Scientist: The target is a thioredoxin-like fold domain-containing protein from Candidatus Micrarchaeota: MDPIFIEVITSPNCPHSPKALKVAREIITKCKFPVILQESSIITEEGQIRAYEFNVDSTPAILINGRVAFVGVPTADELRNAVMEVKEKEEDRNTYFF

The starting design is a 90-residue minibinder: GGVTRDEAFEYLREFRRALLAVVEDEQDRLTVRAKLRAYANMVEDVPPDRFNRAHGLRVVRLLELLVDEYGGGAPAPAPVVERLLERALA

Computed backbone of the complex, before any changes:
């Protein structure tokens, strides 16, 4: 099974961006399956491209497997529940993508 | 003209094989797999009858980032991206 990909789109002038990252880091330590966490700051060219291509227009935003799950800072329980929901959907998929 | 959604999935699969053939670091391999899953989801979220040139070019741009990040100068994954670009612009 491919790892769950959590991406946090951040900006340097946003006081909530560090809080979203903290929540994401806390959750991944409790997952019993592989999770990749990436911060994508809009101050970088890559972060700008990623925000644009995934239709993110406000920071912080948290994406799970390429879909926006939150704009702003969720609680740890909210993020955990969202990650688990995506994991269950990926396990139930009968697809040929990979 | 242009690339269809089904064709985009085929290019993503081909690209995944080509890139993972040259990425040796296990953490990098996990990251490549995770990102390509996310890109496949992005494509899947577009209805097939609305998949257009802009969507194809979006995939190209995301794959170009992976070539830059993980390709290591190896030639193998770049031709897949070039073919997808040609199809998207056709």
């Amino acid at each position: 099974m491919d790892p769950i990909f959590i991406e946090v789109i951040t900006s340097p002038n946003c006081p909530h961006s560090p809080k979203a990252l903290k929540v994401a880091r806390e959750i991944i330590t409790k997952c019993k399956f592989p999770v990749i966490l990436q911060e994508s700051s809009i101050i970088t060219e890559e972060g700008q491209i990623r925000a644009y291509e995934f239709n993110v227009d406000s920071t912080p935003a948290i994406l799970i497997n390429g879909r926006v799950a939150f704009v702003g800072v969720p609680t740890a329980d909210e993020l955990r529940n969202a990650v688990m929901e995506v994991k269950e959907k990926e396990e139930d998929r009968n697809t040929y993508f990979f | 003209g242009g690339v269809t959604r089904d064709e985009a999935f085929e290019y993503l699969r081909e690209f995944r094989r080509a890139l993972l053939a040259v990425v040796e670091d296990e953490q990098d391999r996990l990251t490549v797999r995770a990102k390509l899953r996310a890109y496949a989801n992005m494509v899947e979220d577009v209805p097939p009858d609305r998949f257009n040139r802009a969507h194809g070019l979006r995939v190209v741009r995301l794959l170009e980032l992976l070539v830059d990040e993980y390709g290591g100068g190896a030639p193998a994954p770049a031709p897949v991206v070039e073919r997808l670009l040609e199809r998207a612009l056709a």

Where do they meet?

Colleague: Binder helix 2 crosses target Pro3, Phe5 and Ile36 and reaches Arg67. Helix 1 meets the target's terminal Phe97 and Phe98, while helix 3 faces a target helix bearing Glu46, Arg50 and Glu53. All structures and binding outcomes here are computed predictions, with no assay behind them.

Scientist: The first step swaps three binder residues: Phe9→Met/Ala34→His/Asn41→Leu. Phe9 touches target Phe97, Ala34 sits against target Pro3, Phe5 and Ile36, and Asn41 hydrogen-bonds to target Asn65 and Glu90.

Colleague: Predicted affinity falls sharply. His34 loses target Ile36, and leucine cannot make Asn41's hydrogen bonds. Either loss could matter.

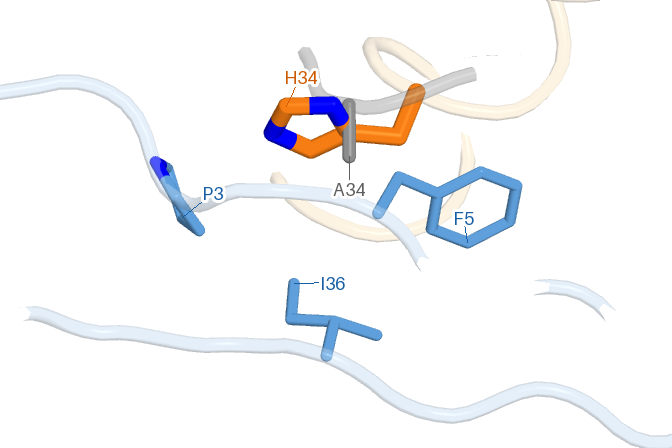
Ala34→His beside target Pro3, Phe5 and Ile36, with the old side chain gray, the new orange and the target's residues blue. Here and below, any dashes link polar atoms that lie close in one sampled model; the text goes by what most predictions agree on, which may be fewer bonds.

Scientist: What about Arg16→His/Ala34→Pro/Glu44→Gln? Arg16 forms a salt bridge with target Asp2, as Glu44 does with target Arg67 and Arg93.

Colleague: It comes out far behind in the prediction. Those bridges vanish, and Pro34 touches only target Pro3. Proline may also distort helix 2.

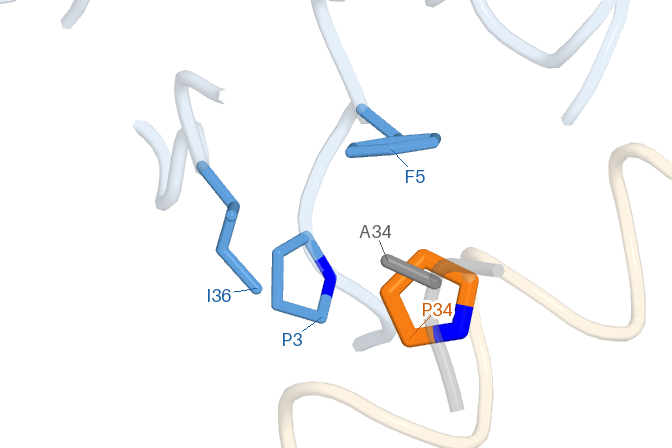
Ala34→Pro with target Pro3, Phe5 and Ile36.

Scientist: And Ala34→Leu/Arg37→Ile/Leu65→Tyr? Arg37 pairs with target Asp2, and Leu65 rests on target Glu46 and Ile49.

Colleague: Predicted affinity is much lower, and no reliable bound structure emerges. Crowding at position 34 and a lost charge pair are plausible causes.

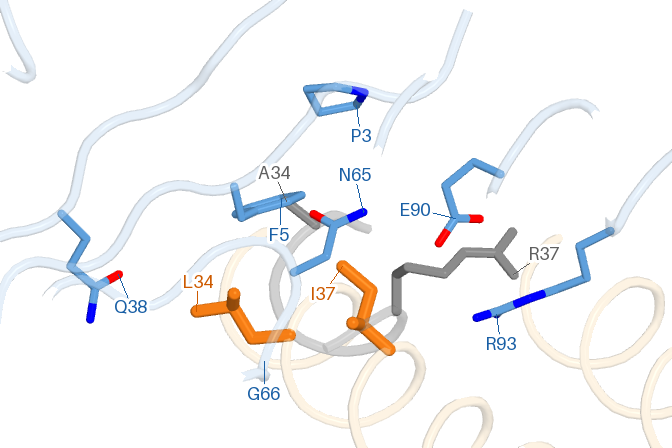
Arg37→Ile/Ala34→Leu near target Pro3, Phe5, Asn65 and Glu90.

Scientist: What does Ala40→Tyr do? The alanine touches target Phe98.

Colleague: Predicted affinity is about level, so the parent sequence, our best so far, stays. Tyr40 lies against target Phe97 instead, perhaps an even trade.

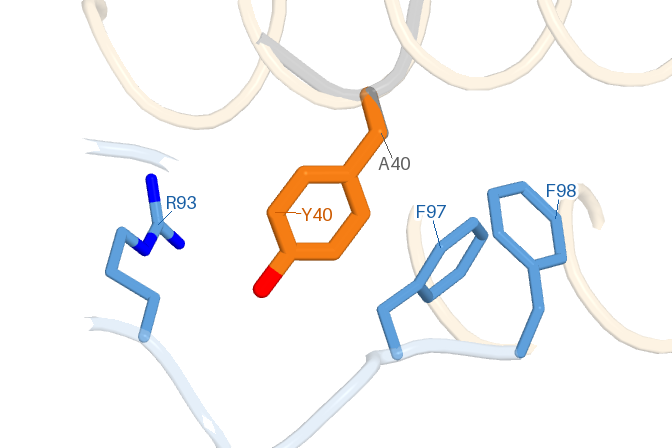
Ala40→Tyr with target Arg93, Phe97 and Phe98.

Scientist: Next is Arg33→His/Ala34→Trp/Arg58→Asn. Arg33 holds target Met1, Asp2 and Pro3, while Arg58 pairs with target Glu53.

Colleague: This is predicted to diminish binding greatly, and the binder's placement becomes uncertain. Tryptophan may not fit, though removing two salt bridges could also contribute.

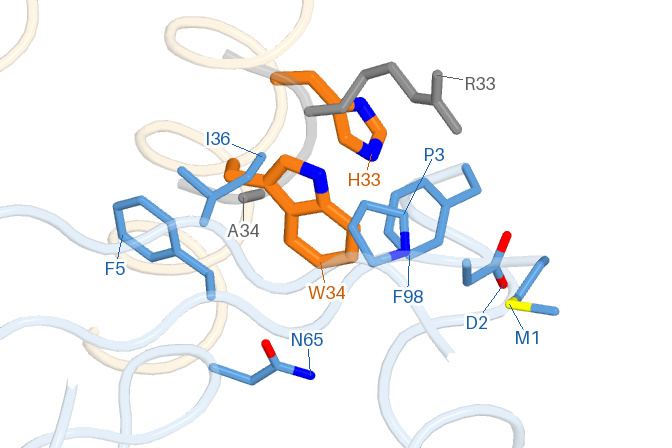
Ala34→Trp/Arg33→His near target Met1, Asp2, Pro3 and Phe5.

Scientist: And Leu12→Glu, where leucine only grazes target Phe98?

Colleague: Predicted affinity falls. Glu12 contacts target Phe97, but an aromatic ring probably compensates poorly for taking a carboxylate partly out of water.

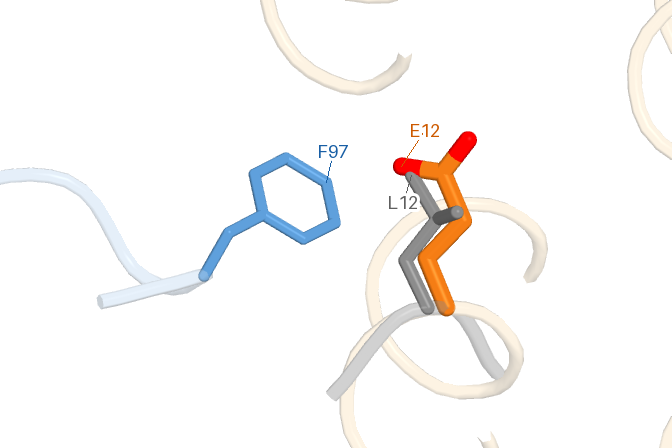
Leu12→Glu beside target Phe97.

Scientist: How about Leu62→His? That leucine lies against target Glu53 and Phe54.

Colleague: Predicted affinity rises, and this becomes the parent sequence. His62 hydrogen-bonds to target Arg50 and Glu53, suggesting that a polar side chain suits this charged patch. Nearby, binder Arg61 gains a salt bridge to target Glu45, while binder Arg58 loses its own.

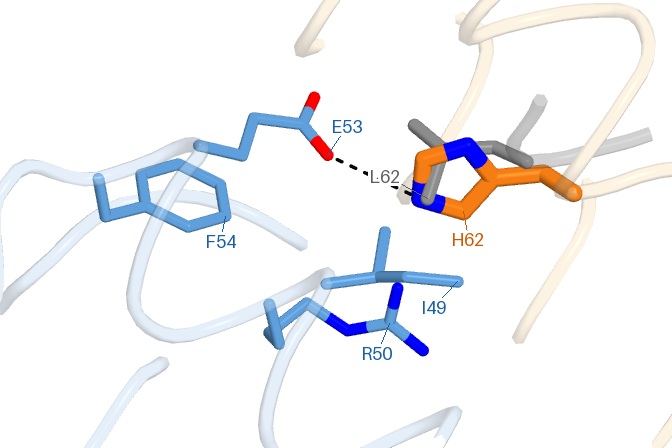
Leu62→His with target Ile49, Arg50, Glu53 and Phe54.

Scientist: Then comes Arg13→Lys/Arg16→Phe/Arg58→Thr. Arg13 and Arg16 touch target Phe98, Arg16 also pairs with target Asp2, and Arg58 leans on target Glu53.

Colleague: Predicted affinity falls steeply. Lys13 shifts to target Phe97, Phe16 keeps the ring contact without the bridge, and Thr58 hardly reaches the target. Losing positive charge near acidic residues may be the cost.

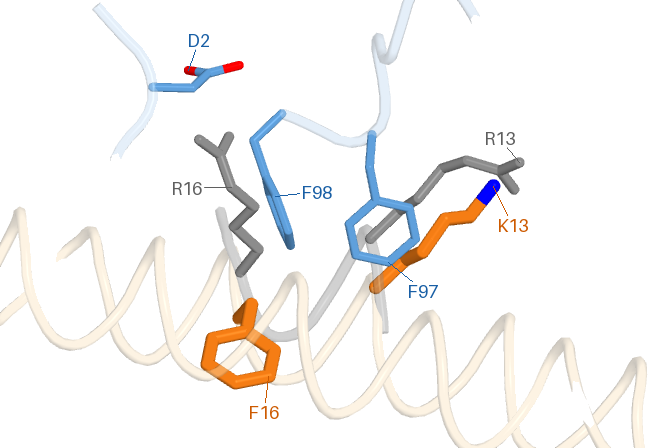
Arg13→Lys/Arg16→Phe with target Asp2, Phe97 and Phe98.

Scientist: What of Thr31→Val/Ala40→Tyr/Glu69→Arg? Thr31 brushes target Ile36, Ala40 now touches target Phe97, and Glu69 sits near the similarly charged target Glu46.

Colleague: It comes out ahead in the prediction, and all three swaps carry forward. Val31 settles against target Ile36, Tyr40 contacts both terminal phenylalanines, and Arg69 has no stable partner. Better packing and relief of repulsion could both help. Tyr40 alone makes little difference in the starting design, so it cannot simply take the credit.

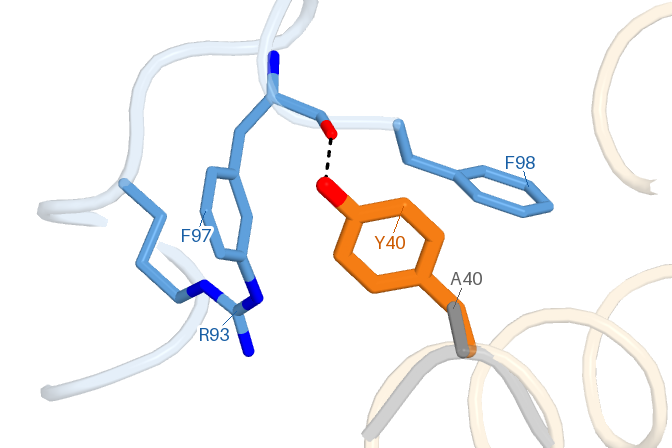
Ala40→Tyr beside target Arg93, Phe97 and Phe98.

Scientist: And Leu12→Thr/Gln27→Arg/Glu44→Phe? The first two skim target Phe98 and Ile36, respectively, while Glu44 bridges target Arg67 and Arg93.

Colleague: Predicted affinity is far lower. Thr12 and Arg27 make no lasting contact. Phe44 rests on target Arg93 and Phe97, which probably cannot replace the salt bridges.

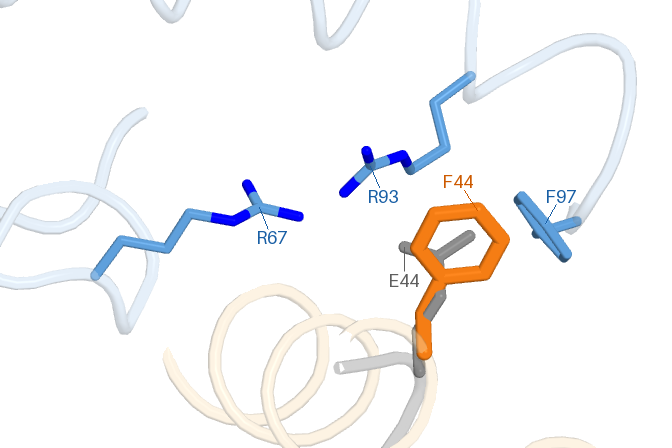
Glu44→Phe with target Arg67, Arg93 and Phe97.

Scientist: What happens with Arg13→Met/Leu30→Ile/Ala34→Pro? Arg13 touches target Phe98, and the other two share target Pro3.

Colleague: It finishes far behind in the prediction, without a trustworthy arrangement of the chains. Proline's disruption of helical hydrogen bonding is one possible reason.

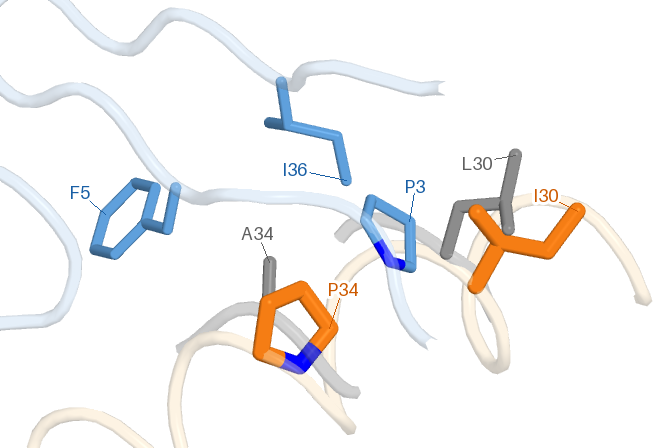
Ala34→Pro/Leu30→Ile near target Pro3, Phe5 and Ile36.

Scientist: And Ala38→Val/Glu44→Pro/Arg58→Gln? Ala38 nestles against target Phe5 and Asn65, Glu44 holds its arginine partners, and Arg58 touches target Glu53.

Colleague: Predicted affinity falls a long way, leaving no dependable contacts to inspect. Extra bulk, a helical proline and lost salt bridges are all suspects.

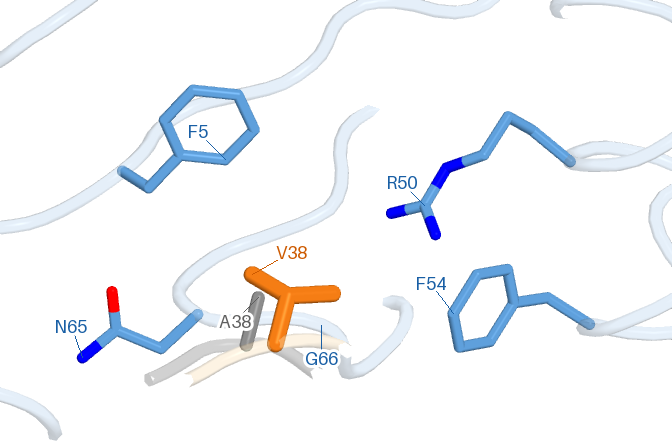
Ala38→Val with target Phe5, Arg50, Phe54 and Asn65.

Scientist: What about Met42→Glu? Methionine lies against target Arg50, Phe54 and Gly66.

Colleague: Predicted affinity hardly moves, and the swap is not kept. Glu42 forms a salt bridge with target Arg50 but approaches target Glu53, so attraction and repulsion may cancel.

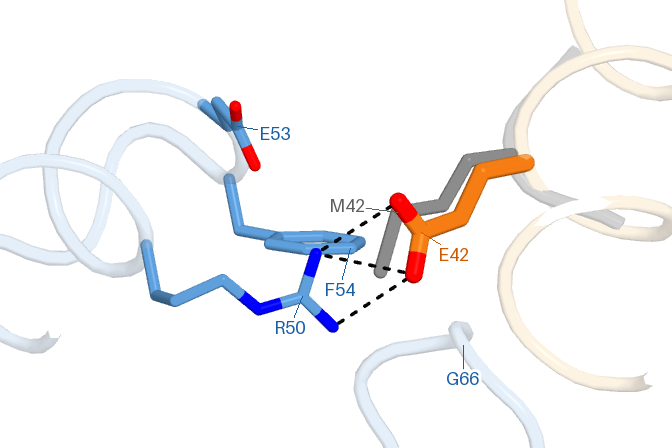
Met42→Glu with target Arg50, Glu53, Phe54 and Gly66.

Scientist: And Asp6→Ser, at a position without a regular target contact?

Colleague: Predicted affinity is essentially unchanged, presumably because serine finds no partner either. The parent sequence stays.

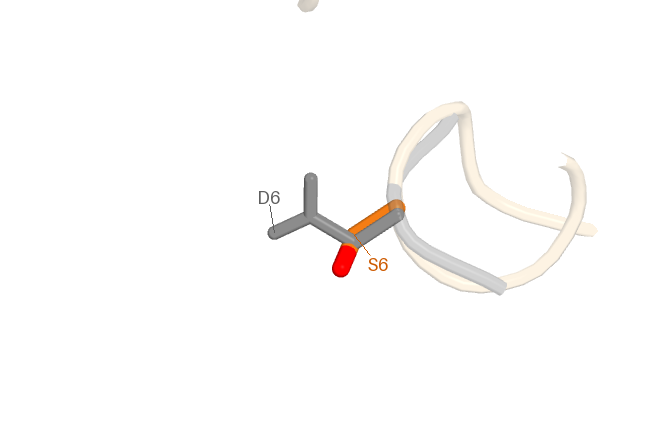
Asp6→Ser, with no target residue close enough to draw.

Scientist: The next step is Val31→Ala/Met42→Glu/Leu65→Arg. Val31 touches target Ile36, Met42 has the contacts just described, and Leu65 touches target Glu46.

Colleague: This is predicted to boost binding, and it becomes the parent sequence. Ala31 scarcely reaches target Ile36, Glu42 pairs with target Arg50, and Arg65 forms a salt bridge with target Glu46, which binder Lys35 gives up. Since Glu42 alone is neutral, Arg65 is a plausible contributor, though the swaps may cooperate.

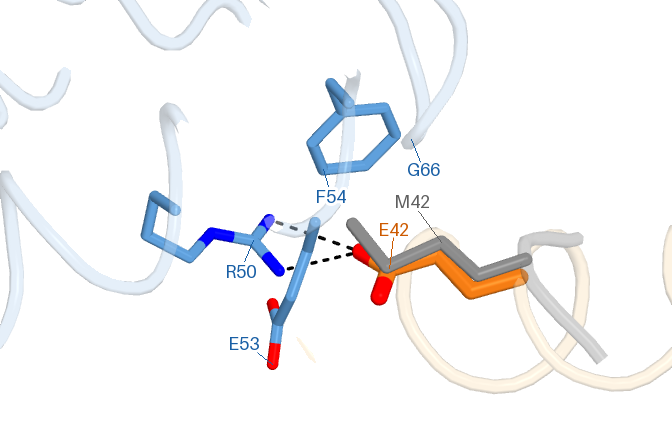
Met42→Glu among target Arg50, Glu53, Phe54 and Gly66.

Scientist: How does Arg13→Ser/Glu42→Trp/Arg58→Lys fare? Arg13 now touches target Phe97, while Glu42 and Arg58 pair with target Arg50 and Glu53, respectively.

Colleague: Predicted affinity is much lower. Ser13 loses contact, Trp42 keeps only target Phe54, and Lys58 just brushes target Tyr52. The missing charge pairs probably contribute.

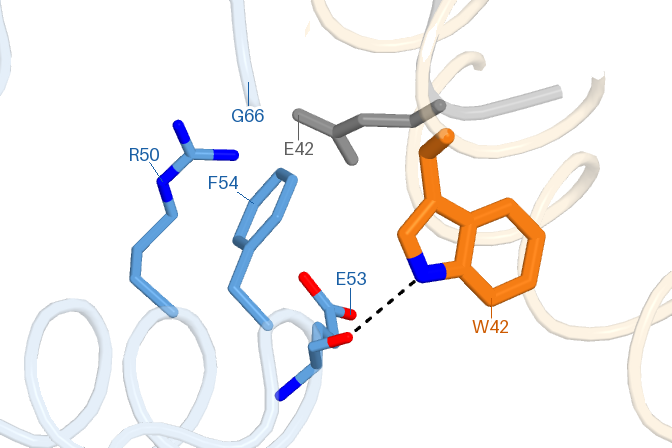
Glu42→Trp with target Arg50, Glu53, Phe54 and Gly66.

Scientist: And Ala34→Phe? The alanine still sits against target Pro3, Phe5 and Ile36.

Colleague: Predicted affinity falls drastically, and no convincing complex forms. This swap isolates position 34, and suggests that helix 2 lies too close to the target there to admit a ring.

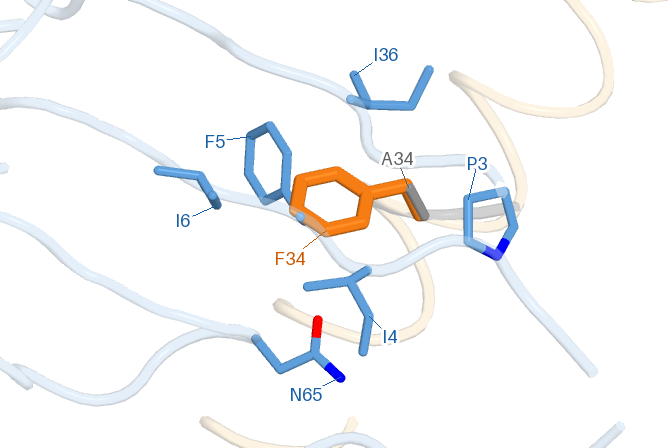
Ala34→Phe laid onto the parent sequence's pose, near target Pro3, Phe5 and Ile36.

Scientist: Which design is best overall?

Colleague: The one carrying Thr31→Ala/Ala40→Tyr/Met42→Glu/Leu62→His/Leu65→Arg/Glu69→Arg. Its interface is confidently modelled, and its predicted affinity is far higher than the start's: GGVTRDEAFEYLREFRRALLAVVEDEQDRLAVRAKLRAYYNEVEDVPPDRFNRAHGLRVVRHLERLVDRYGGGAPAPAPVVERLLERALA

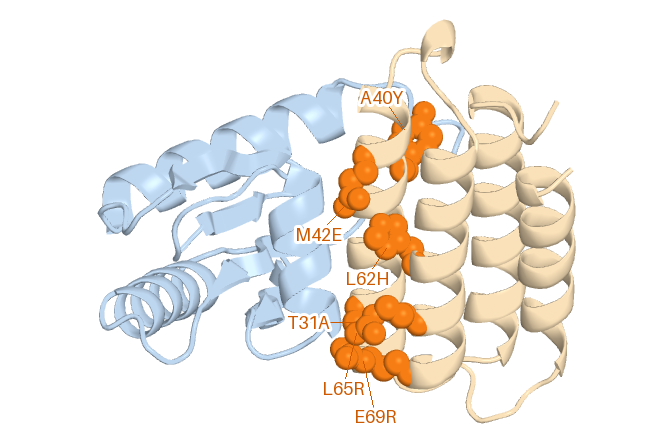
The whole complex, with the target pale blue, the binder pale orange and side chains differing from the start as orange spheres.

Scientist: So what does this target want from a binder?

Colleague: The predictions favor a close-fitting helix 2, with a small alanine at 34 and possibly at 38. Beside the target's terminal phenylalanines, they prefer leucine to glutamate at binder position 12 and accept tyrosine at 40.

Around that core, they favor complementary polar groups: binder Arg16, Arg33 and Arg37 for target Asp2, Asn41 for the target's Asn65 backbone, and Glu44 for target Arg67 and Arg93. Facing the charged target helix, they favor arginines at 58 and 65, tolerate glutamate at 42, and lean away from an acid at 69. Most of that evidence comes from combined swaps. Histidine at 62 helps on its own, although its hydrogen bonds do not persist in the best design's model.

The predictions argue against bulk at 34, proline within helix 2, and trading established salt bridges for hydrophobic contact.